Scientist: The target is carbon monoxide dehydrogenase subunit G from Pseudomonadota: MDLTGSYTIPAKQSAVWAALNDPDILKECIPGCETLSMLSETEFAATIVAKIGPLKARFTGRVELSEIDPDNGYRIRGEGSGGVAGFAKGGARVHLQGAGDGTVLTYEIEAQISGKLAQLGSRLITGVVNSMAEKFFTTLVSKVTLGGPTEDGSSNA

The starting design is an 84-residue minibinder: SPPSAGAELLKYYEEILKNPTLQLEYMYGRMKDILAKGLSPENEKKVEKVLKEMKEHIKNIKDKTVEEIEKIIEKALDVAEEVQ

Folding the sequences together gives this model.
């Protein structure tokens, strides 16, 4: 399945980029994330617990960052096992572009799902991925706006 | 435009994920589609059996607990995985 989207974030591009590379912020943004271990600057291991319809799964997997363009984006690739629920692999490309005092974030997600999860069908799985992306970016936006809006000077004055 | 229309459709599927009754109806439709694609006679019988059980749950949905609805959905997923 393929999913694309965008978010307009009321924060400077450098602040959004810093948050996207902060492992404590990332752990808070990932729905159901129990553990997140940085194995290197570009690789981490995660355990995520999710209930998807009637299926309860504990996903364990690895994620690698590549094509890192500081302040501008990176590529994420990963895979994980949920045991009897199935197996998932995929990736995302994230791009940041300044827009006045804010940032436009765009993403492209691809995923391949197997096992019982795949039987829910690609449309419902896309809904799951979209729901997770929405929670991720909602939390990210809250983290980057705690320092105040950057749209005008009134918030700092 | 397609991104805005896509977002509304994705919200619809997100609502299905929150509602076991909608999940059952959704999965019933998927099992019908699997049957329509053509299966071996043995696998056809397996799918038809679970479709009958799902239809009964839908007709009597007000008498079903969330656990009962989720069990029949999971049974359908097992059958779908087996026949595909």
């Amino acid at each position: 399945m393929d999913l694309t989207g965008s978010y307009t974030i009321p924060a400077k591009q450098s602040a959004v980029w810093a948050a996207l590379n902060d492992p404590d912020i990332l752990k808070e943004c990932i729905p159901g994330c129990e553990t997140l271990s940085m194995l290197s600057e570009t690789e981490f291991a995660a355990t995520i617990v999710a209930k998807i319809g009637p299926l309860k799964a504990r996903f364990t997997g690895r994620v690698e960052l590549s094509e890192i363009d500081p302040d501008n984006g990176y590529r994420i690739r990963g895979e994980g096992s949920g045991g009897v629920a199935g197996f998932a692999k995929g990736g995302a490309r994230v791009h940041l572009q300044g827009a006045g005092d804010g940032t436009v974030l765009t993403y492209e997600i691809e995923a391949q799902i197997s096992g019982k999860l795949a039987q829910l069908g690609s449309r419902l799985i896309t809904g799951v991925v979209n729901s997770m992306a929405e929670k991720f970016f909602t939390t990210l936006v809250s983290k980057v706006t705690l320092g105040g809006p950057t749209e005008d000077g009134s918030s700092n004055a | 435009s397609p991104p805005s229309a896509g977002a509304e459709l994705l919200k619809y599927y997100e609502e299905i994920l929150k509602n076991p009754t909608l999940q059952l109806e959704y999965m019933y439709g998927r099992m019908k589609d699997i049957l329509a694609k053509g299966l071996s006679p043995e696998n056809e019988k397996k799918v038809e059996k679970v479709l009958k059980e799902m239809k009964e749950h839908i007709k009597n949905i007000k008498d079903k607990t969330v656990e009962e609805i989720e069990k029949i959905i999971e049974k359908a997923l097992d059958v779908a995985e087996e026949v595909q």

How does it sit?

Colleague: Binder helix 1 lies along the target's helical stretch from Arg123 to Glu134. The binder's Tyr13, Ile16 and Leu17 gather around target Leu124, joined by Tyr26 from helix 2. Binder helix 4 covers target Pro54, Leu55 and Gln119, and its acidic side chains pair with target Lys51 and Lys116. These structures and all the outcomes are computed predictions, so real binding may differ.

Scientist: What does E70Q do in helix 4?

Colleague: Predicted affinity is far lower. Binder Glu70 forms a salt bridge with target Lys51 and rests against Pro54. Glutamine has a similar size but no charge, and the variant cannot be placed reliably on the target. That suggests the charge pair helps anchor this end of the helix.

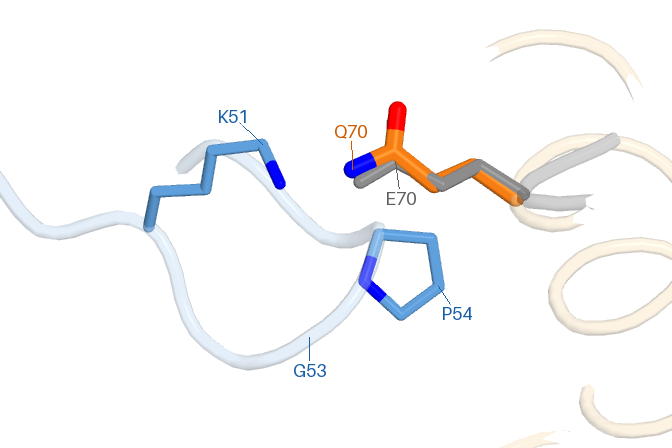
E70Q overlaid on the earlier pose, with the old side chain gray, the new one orange, and target Lys51, Gly53 and Pro54 blue. Dashes in these pictures mark polar contacts in a single prediction; the discussion ignores those that don't recur across predictions.

Scientist: And E14F, in helix 1?

Colleague: It gives much lower predicted affinity than the start. Binder Glu14 hydrogen-bonds to target Asn130 and the backbone of Ser131, though it lies near the like-charged Glu134. Phenylalanine removes that possible repulsion but cannot make those bonds, which may be why no dependable binding arrangement emerges.

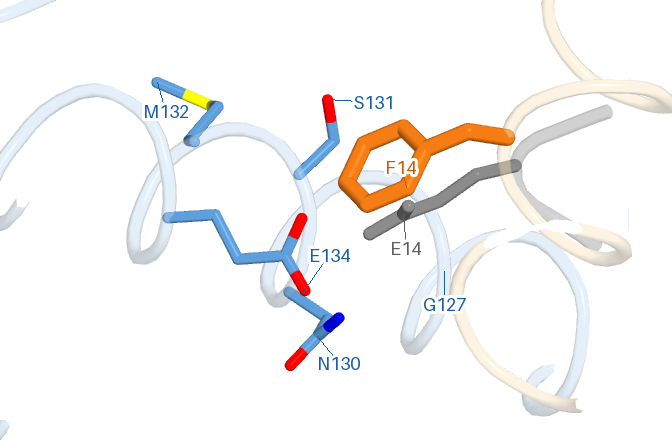
E14F overlaid on the earlier pose, near target Asn130, Ser131 and Glu134.

Scientist: How does R30Y fare in helix 2?

Colleague: Predicted affinity falls sharply. Binder Arg30 donates a hydrogen bond to the backbone of target Gln119 and lies against Leu120 and Gly121. With tyrosine, the binder's placement is uncertain. A rigid ring probably cannot reproduce arginine's flexible reach to that backbone.

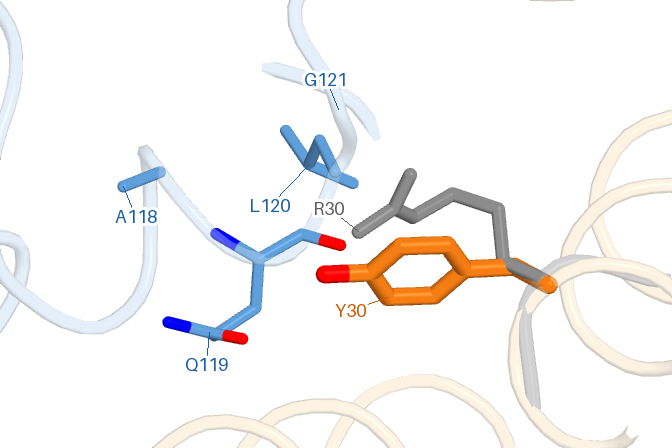
R30Y on the earlier pose, beside target Gln119, Leu120 and Gly121.

Scientist: What about L10H, E14L, Y26V and A80H together?

Colleague: That variant has far lower predicted affinity, and its contacts are unresolved. In the start, binder Leu10 touches target Thr126 and Asn130, while binder Ala80 meets target Gln119. Both become polar rings. The binder also gives up the hydrogen-bonding groups of Glu14 and of Tyr26, which reaches the backbone of target Leu120. Any of these could contribute.

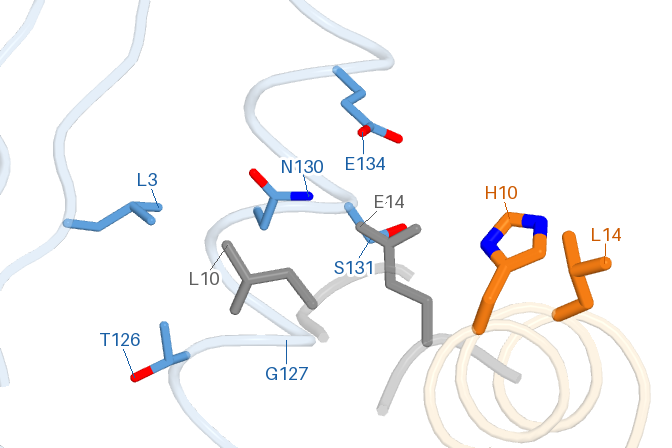
L10H and E14L on the earlier pose, with target Thr126, Asn130 and Ser131.

Scientist: Suppose the changes are K11E, L17F, A80S and E81A?

Colleague: Predicted affinity is much lower. Binder Leu17 touches target Leu124 and Val128, whereas phenylalanine keeps only Leu124. Shortening binder Glu81 to alanine retains target Gln119 but loses Gly115 and Lys116. Binder Ser80 gains a hydrogen bond to target Gln119, and binder position 11 has no lasting contact either way. The lost packing may outweigh the new bond, though no change is isolated.

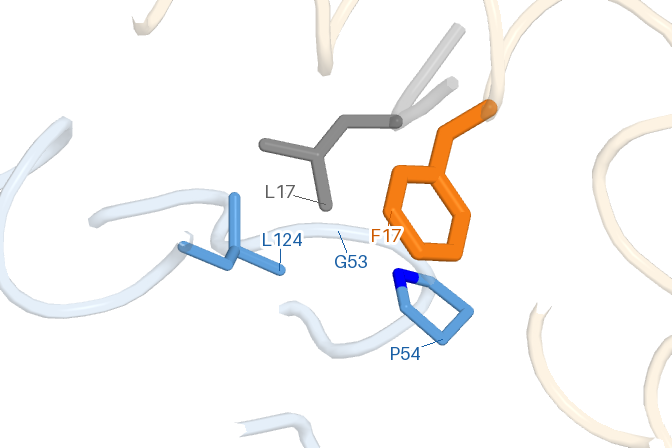
L17F with the old binder overlaid on the new pose, showing target Gly53, Pro54 and Leu124.

Scientist: What happens with R30D, E74R, D78W and E81Y?

Colleague: The result is a large drop in predicted affinity, with no trustworthy placement. Binder Glu74 and Asp78 both form salt bridges with target Lys116, and binder Glu81 lies against it. A positive charge and two bulky rings plausibly suit that lysine poorly. Aspartate at binder position 30 also cannot donate arginine's hydrogen bond.

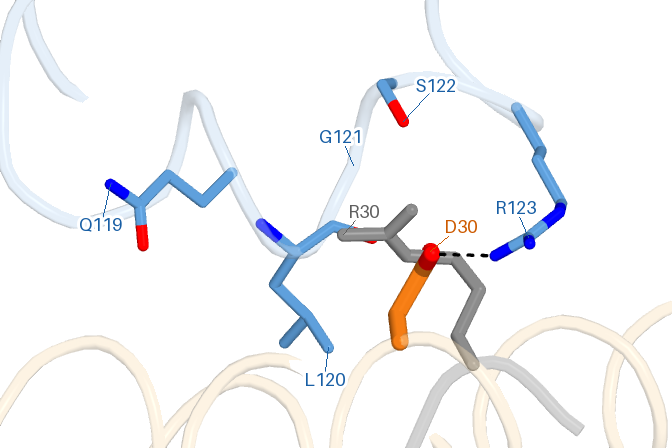
R30D with target Gln119, Leu120, Gly121 and Arg123.

Scientist: And I16L, Y26W, R30V and E81R?

Colleague: Predicted affinity is far below that of the start, and the binding geometry is uncertain. Binder Ile16 and Tyr26 both meet target Leu124, so reshaping them may disturb that fit. Binder Val30 has no side-chain donor for the target backbone, and binder Arg81 would bring positive charge toward target Lys116. Their effects cannot be separated.

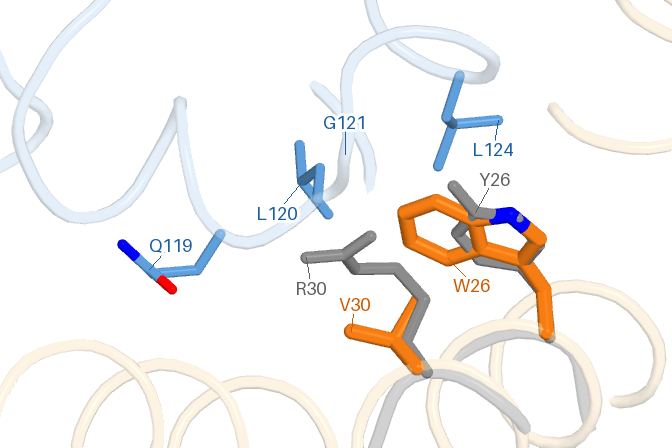
Y26W and R30V on the earlier pose, near target Gln119, Leu120 and Leu124.

Scientist: What does E14N do by itself?

Colleague: It lowers predicted affinity greatly, leaving no reliable picture of the complex. Asparagine can form hydrogen bonds, but it is neutral and shorter than glutamate. Taken with E14F, this suggests that engaging target Asn130 and Ser131 takes glutamate's reach, its charge, or both.

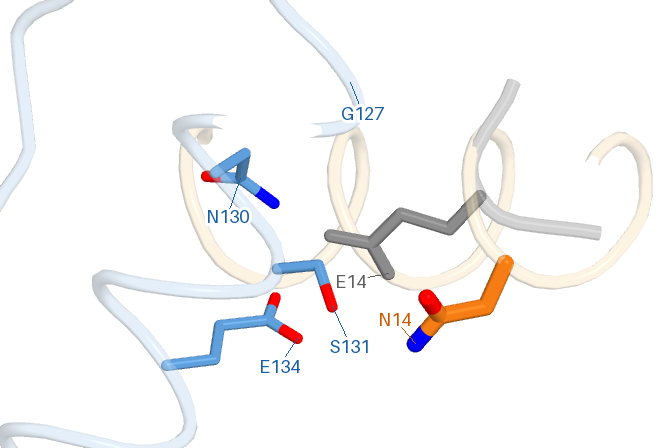
E14N on the earlier pose, facing target Asn130, Ser131 and Glu134.

Scientist: And E81Q by itself?

Colleague: Predicted affinity is higher, and this variant becomes the running best. Binder Gln81, near the end of helix 4, rests against target Gly115, Lys116 and Gln119, just as glutamate does. Elsewhere, binder Glu74 gains packing against target Lys116. Keeping the side chain's length seems to preserve the fit without the charge, but such similar contacts do not clearly explain the gain.

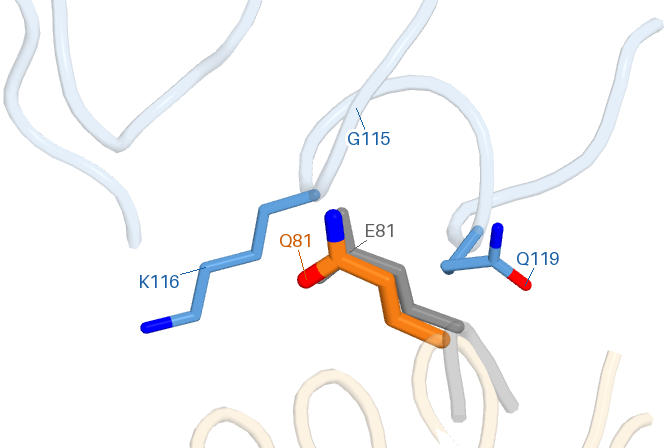
E81Q beside target Gly115, Lys116 and Gln119.

Scientist: From there, what about Y12K, Q23L, A80S and Q81E?

Colleague: Together they give higher predicted affinity, so all four carry forward into the running best, including the return to Glu81. Binder Ser80 adds a hydrogen bond to target Gln119, and binder Glu81 now bonds to the backbone of target Lys116. Binder Leu23 only grazes target Gly53 and Pro54, as glutamine does, but also brushes Leu120 and Leu124. Binder position 12 has no persistent contact before or after.

Nearby, binder Lys11 gains a salt bridge to target Glu134, while binder Tyr26 loses its backbone hydrogen bond and binder Arg30 loses touch with target Gly121. The new polar contacts may account for the gain, but no single change earns the credit. A80S also appears in an earlier variant with much lower predicted affinity.

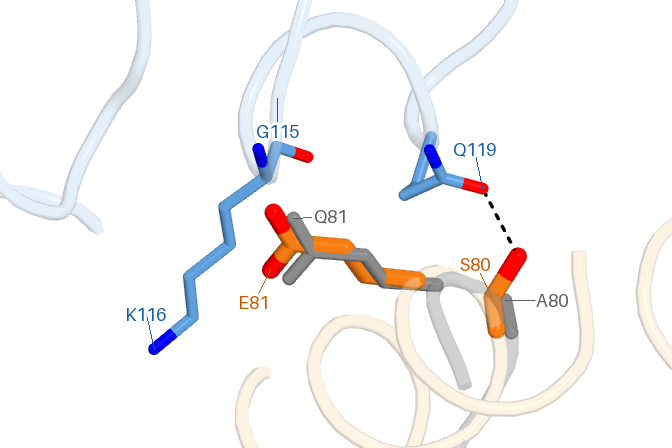
Q81E and A80S with target Gly115, Lys116 and Gln119.

Scientist: How do E14K, I16F, Y26F and R30Q compare with that?

Colleague: Their predicted affinity is far lower, and the binder has no well-defined position. Lysine at binder position 14 might seem to suit target Glu134, but it cannot accept hydrogen bonds as glutamate does. The two phenylalanines alter the surface facing target Leu124, and binder Gln30 may fall short of the target's Gln119 backbone.

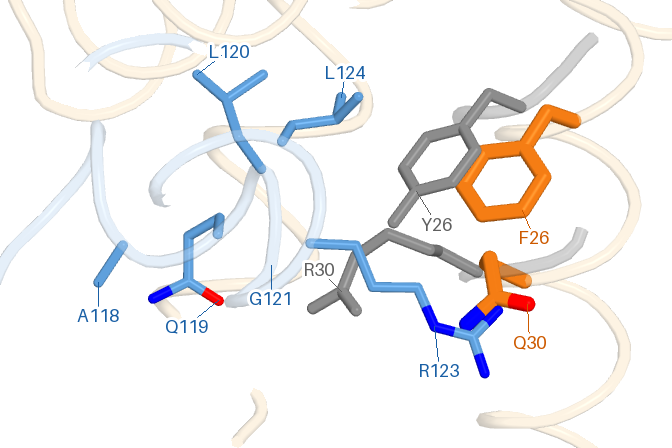
Y26F and R30Q on the earlier pose, with target Gln119, Leu120 and Leu124.

Scientist: What comes of E14L, M27L, R30I and D78R?

Colleague: Predicted affinity drops steeply. Hydrocarbon side chains replace the binder's hydrogen-bonding Glu14 and Arg30, and binder Asp78 becomes positive where it would face target Lys116. Binder Met27, which touches target Leu120 in the running best, changes shape too. Lost polar pairing is a plausible cause, although the new contacts cannot be read reliably.

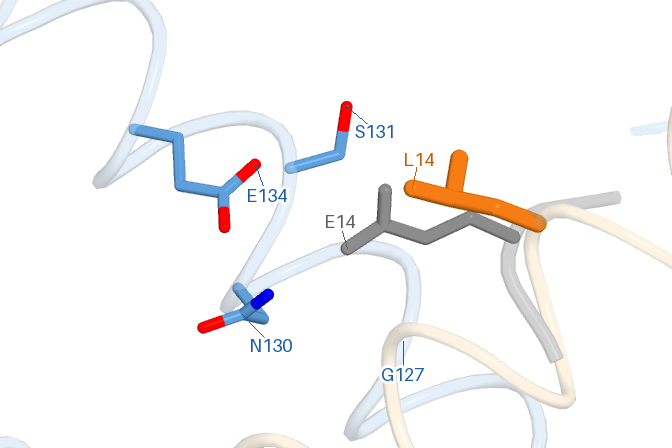
E14L on the earlier pose, near target Gly127, Asn130 and Ser131.

Scientist: And E14Y, Y26V, E74R and E81N?

Colleague: This combination is much lower in predicted affinity, with no convincing arrangement on the target. E74R reverses a charge paired with target Lys116, and Y26V removes a ring lying against target Leu124. Binder Tyr14 may fit poorly where glutamate bonds, while the shorter binder Asn81 may miss the backbone of target Lys116.

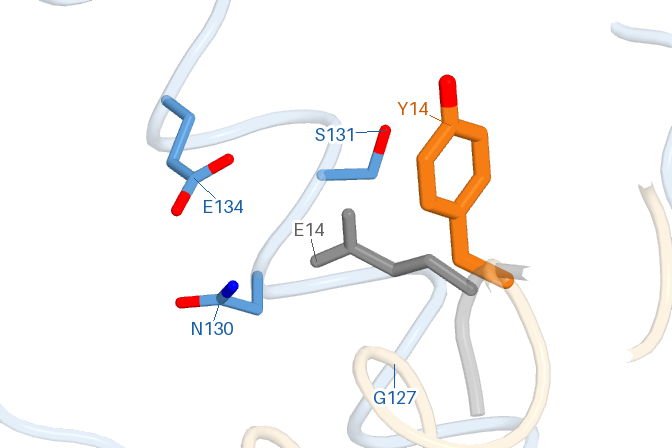
E14Y on the earlier pose, beside target Asn130, Ser131 and Glu134.

Scientist: What about K11A, R30K, I73H and E81D?

Colleague: Predicted affinity is far lower here, and the placement is unresolved. K11A removes the partner of target Glu134, and I73H puts a polar ring where isoleucine meets target Pro54. R30K and E81D keep their charges but shorten side chains that bond to the target backbone. Reach may matter, though the other two changes could equally explain the loss.

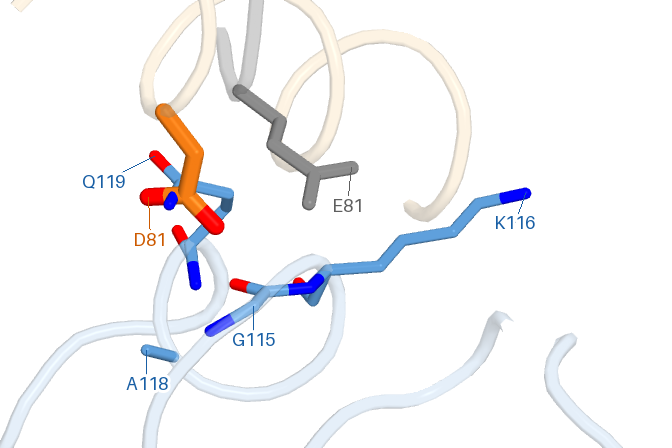
E81D on the earlier pose, with target Gly115, Lys116 and Gln119.

Scientist: How does the variant with Y13L, E14F, L22A and L77M do?

Colleague: It falls far below the running best in predicted affinity and has no dependable orientation. Binder Tyr13 lies against target Arg123 and Leu124, while binder Leu77 nestles among target Leu55, Lys116, Gln119 and Leu120. Both fits could suffer. Binder Leu22 makes no consistent target contact. E14F is damaging alone in the starting design, so it might suffice here.

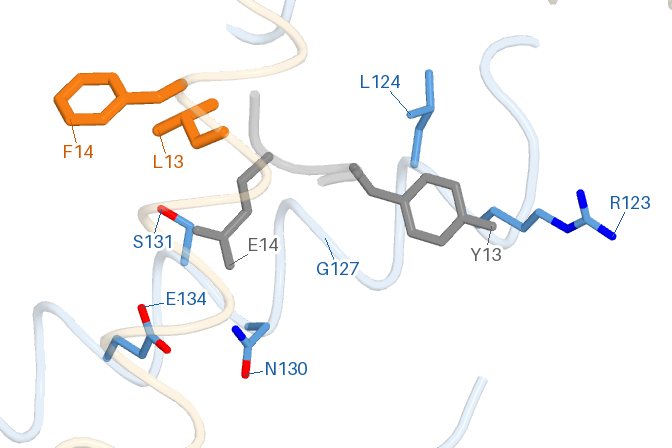
E14F and Y13L on the earlier pose, near target Arg123, Leu124 and Asn130.

Scientist: And K11R, I16M, L17A and E70D?

Colleague: Much lower predicted affinity follows, with the complex poorly defined. L17A trims away much of the side chain touching target Leu124 and Val128, and I16M reshapes its neighbor, probably weakening that hydrophobic patch. K11R and E70D preserve charge but could alter the salt bridges to target Glu134 and Lys51, respectively.

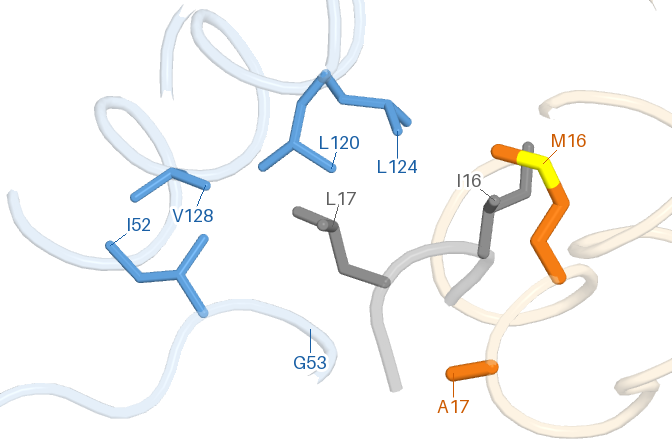
L17A and I16M on the earlier pose, with target Leu120, Leu124 and Val128.

Scientist: What do Y13L, E14F, D78K and E82K give?

Colleague: Predicted affinity is sharply lower, and no reliable contacts emerge. Binder helix 1 again loses the Tyr13 ring and Glu14's bonding group. In helix 4, D78K replaces a partner of target Lys116 with a like charge, while binder Glu82 has no stable contact to lose. Both sides of the interface may be disrupted at once.

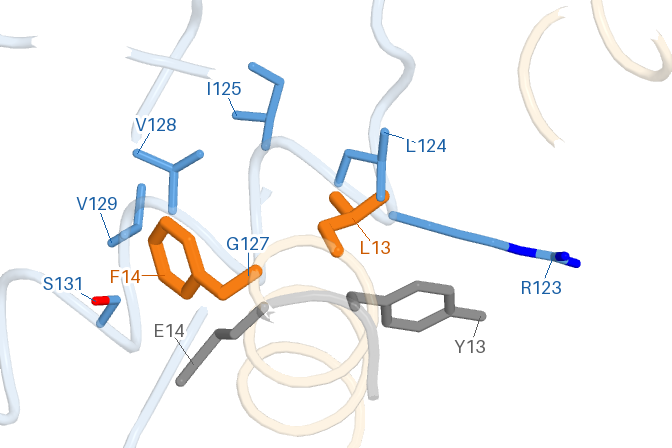
E14F and Y13L on the earlier pose, beside target Arg123, Leu124, Val128 and Ser131.

Scientist: Which design is best overall?

Colleague: The one differing from the start by Y12K, Q23L and A80S, with position 81 back at glutamate. Its predicted affinity is higher than the start's, and its interface is modelled with confidence. Its sequence is: SPPSAGAELLKKYEEILKNPTLLLEYMYGRMKDILAKGLSPENEKKVEKVLKEMKEHIKNIKDKTVEEIEKIIEKALDVSEEVQ

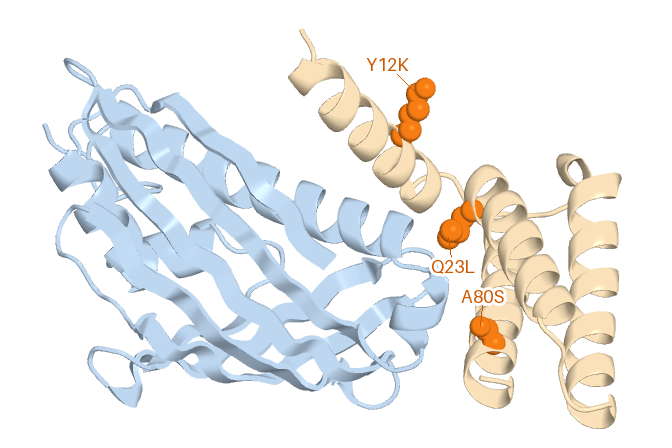
The final complex, with the target pale blue, the binder pale orange, and the side chains changed by Y12K, Q23L and A80S as orange spheres.

Scientist: So what does this target want from a binder?

Colleague: The predictions favor a hydrophobic center bordered by well-placed polar groups. Binder Tyr13, Ile16, Leu17 and Tyr26 supply aromatic and aliphatic surface around target Leu124. Binder Met27 and Leu77 cover target Leu120, and binder Ile73 meets target Pro54. Their individual importance is uncertain, since they change only in groups.

The clearest preferences come from single changes in the binder: glutamate at 14 for target Asn130 and Ser131, arginine at 30 for the target's Gln119 backbone, and glutamate at 70 for target Lys51. The favored design also offers acidic Glu74 and Asp78 to target Lys116, Lys11 to target Glu134, and hydrogen bonds from Ser80 and Gln84 to target Gln119. Binder position 81 accommodates glutamate or glutamine.

The predictions argue against bringing positive charge toward target Lys116, trimming the side chains around target Leu124, or swapping the long polar anchors for rings. Even a modest change from acid to amide is best avoided at binder positions 14 and 70.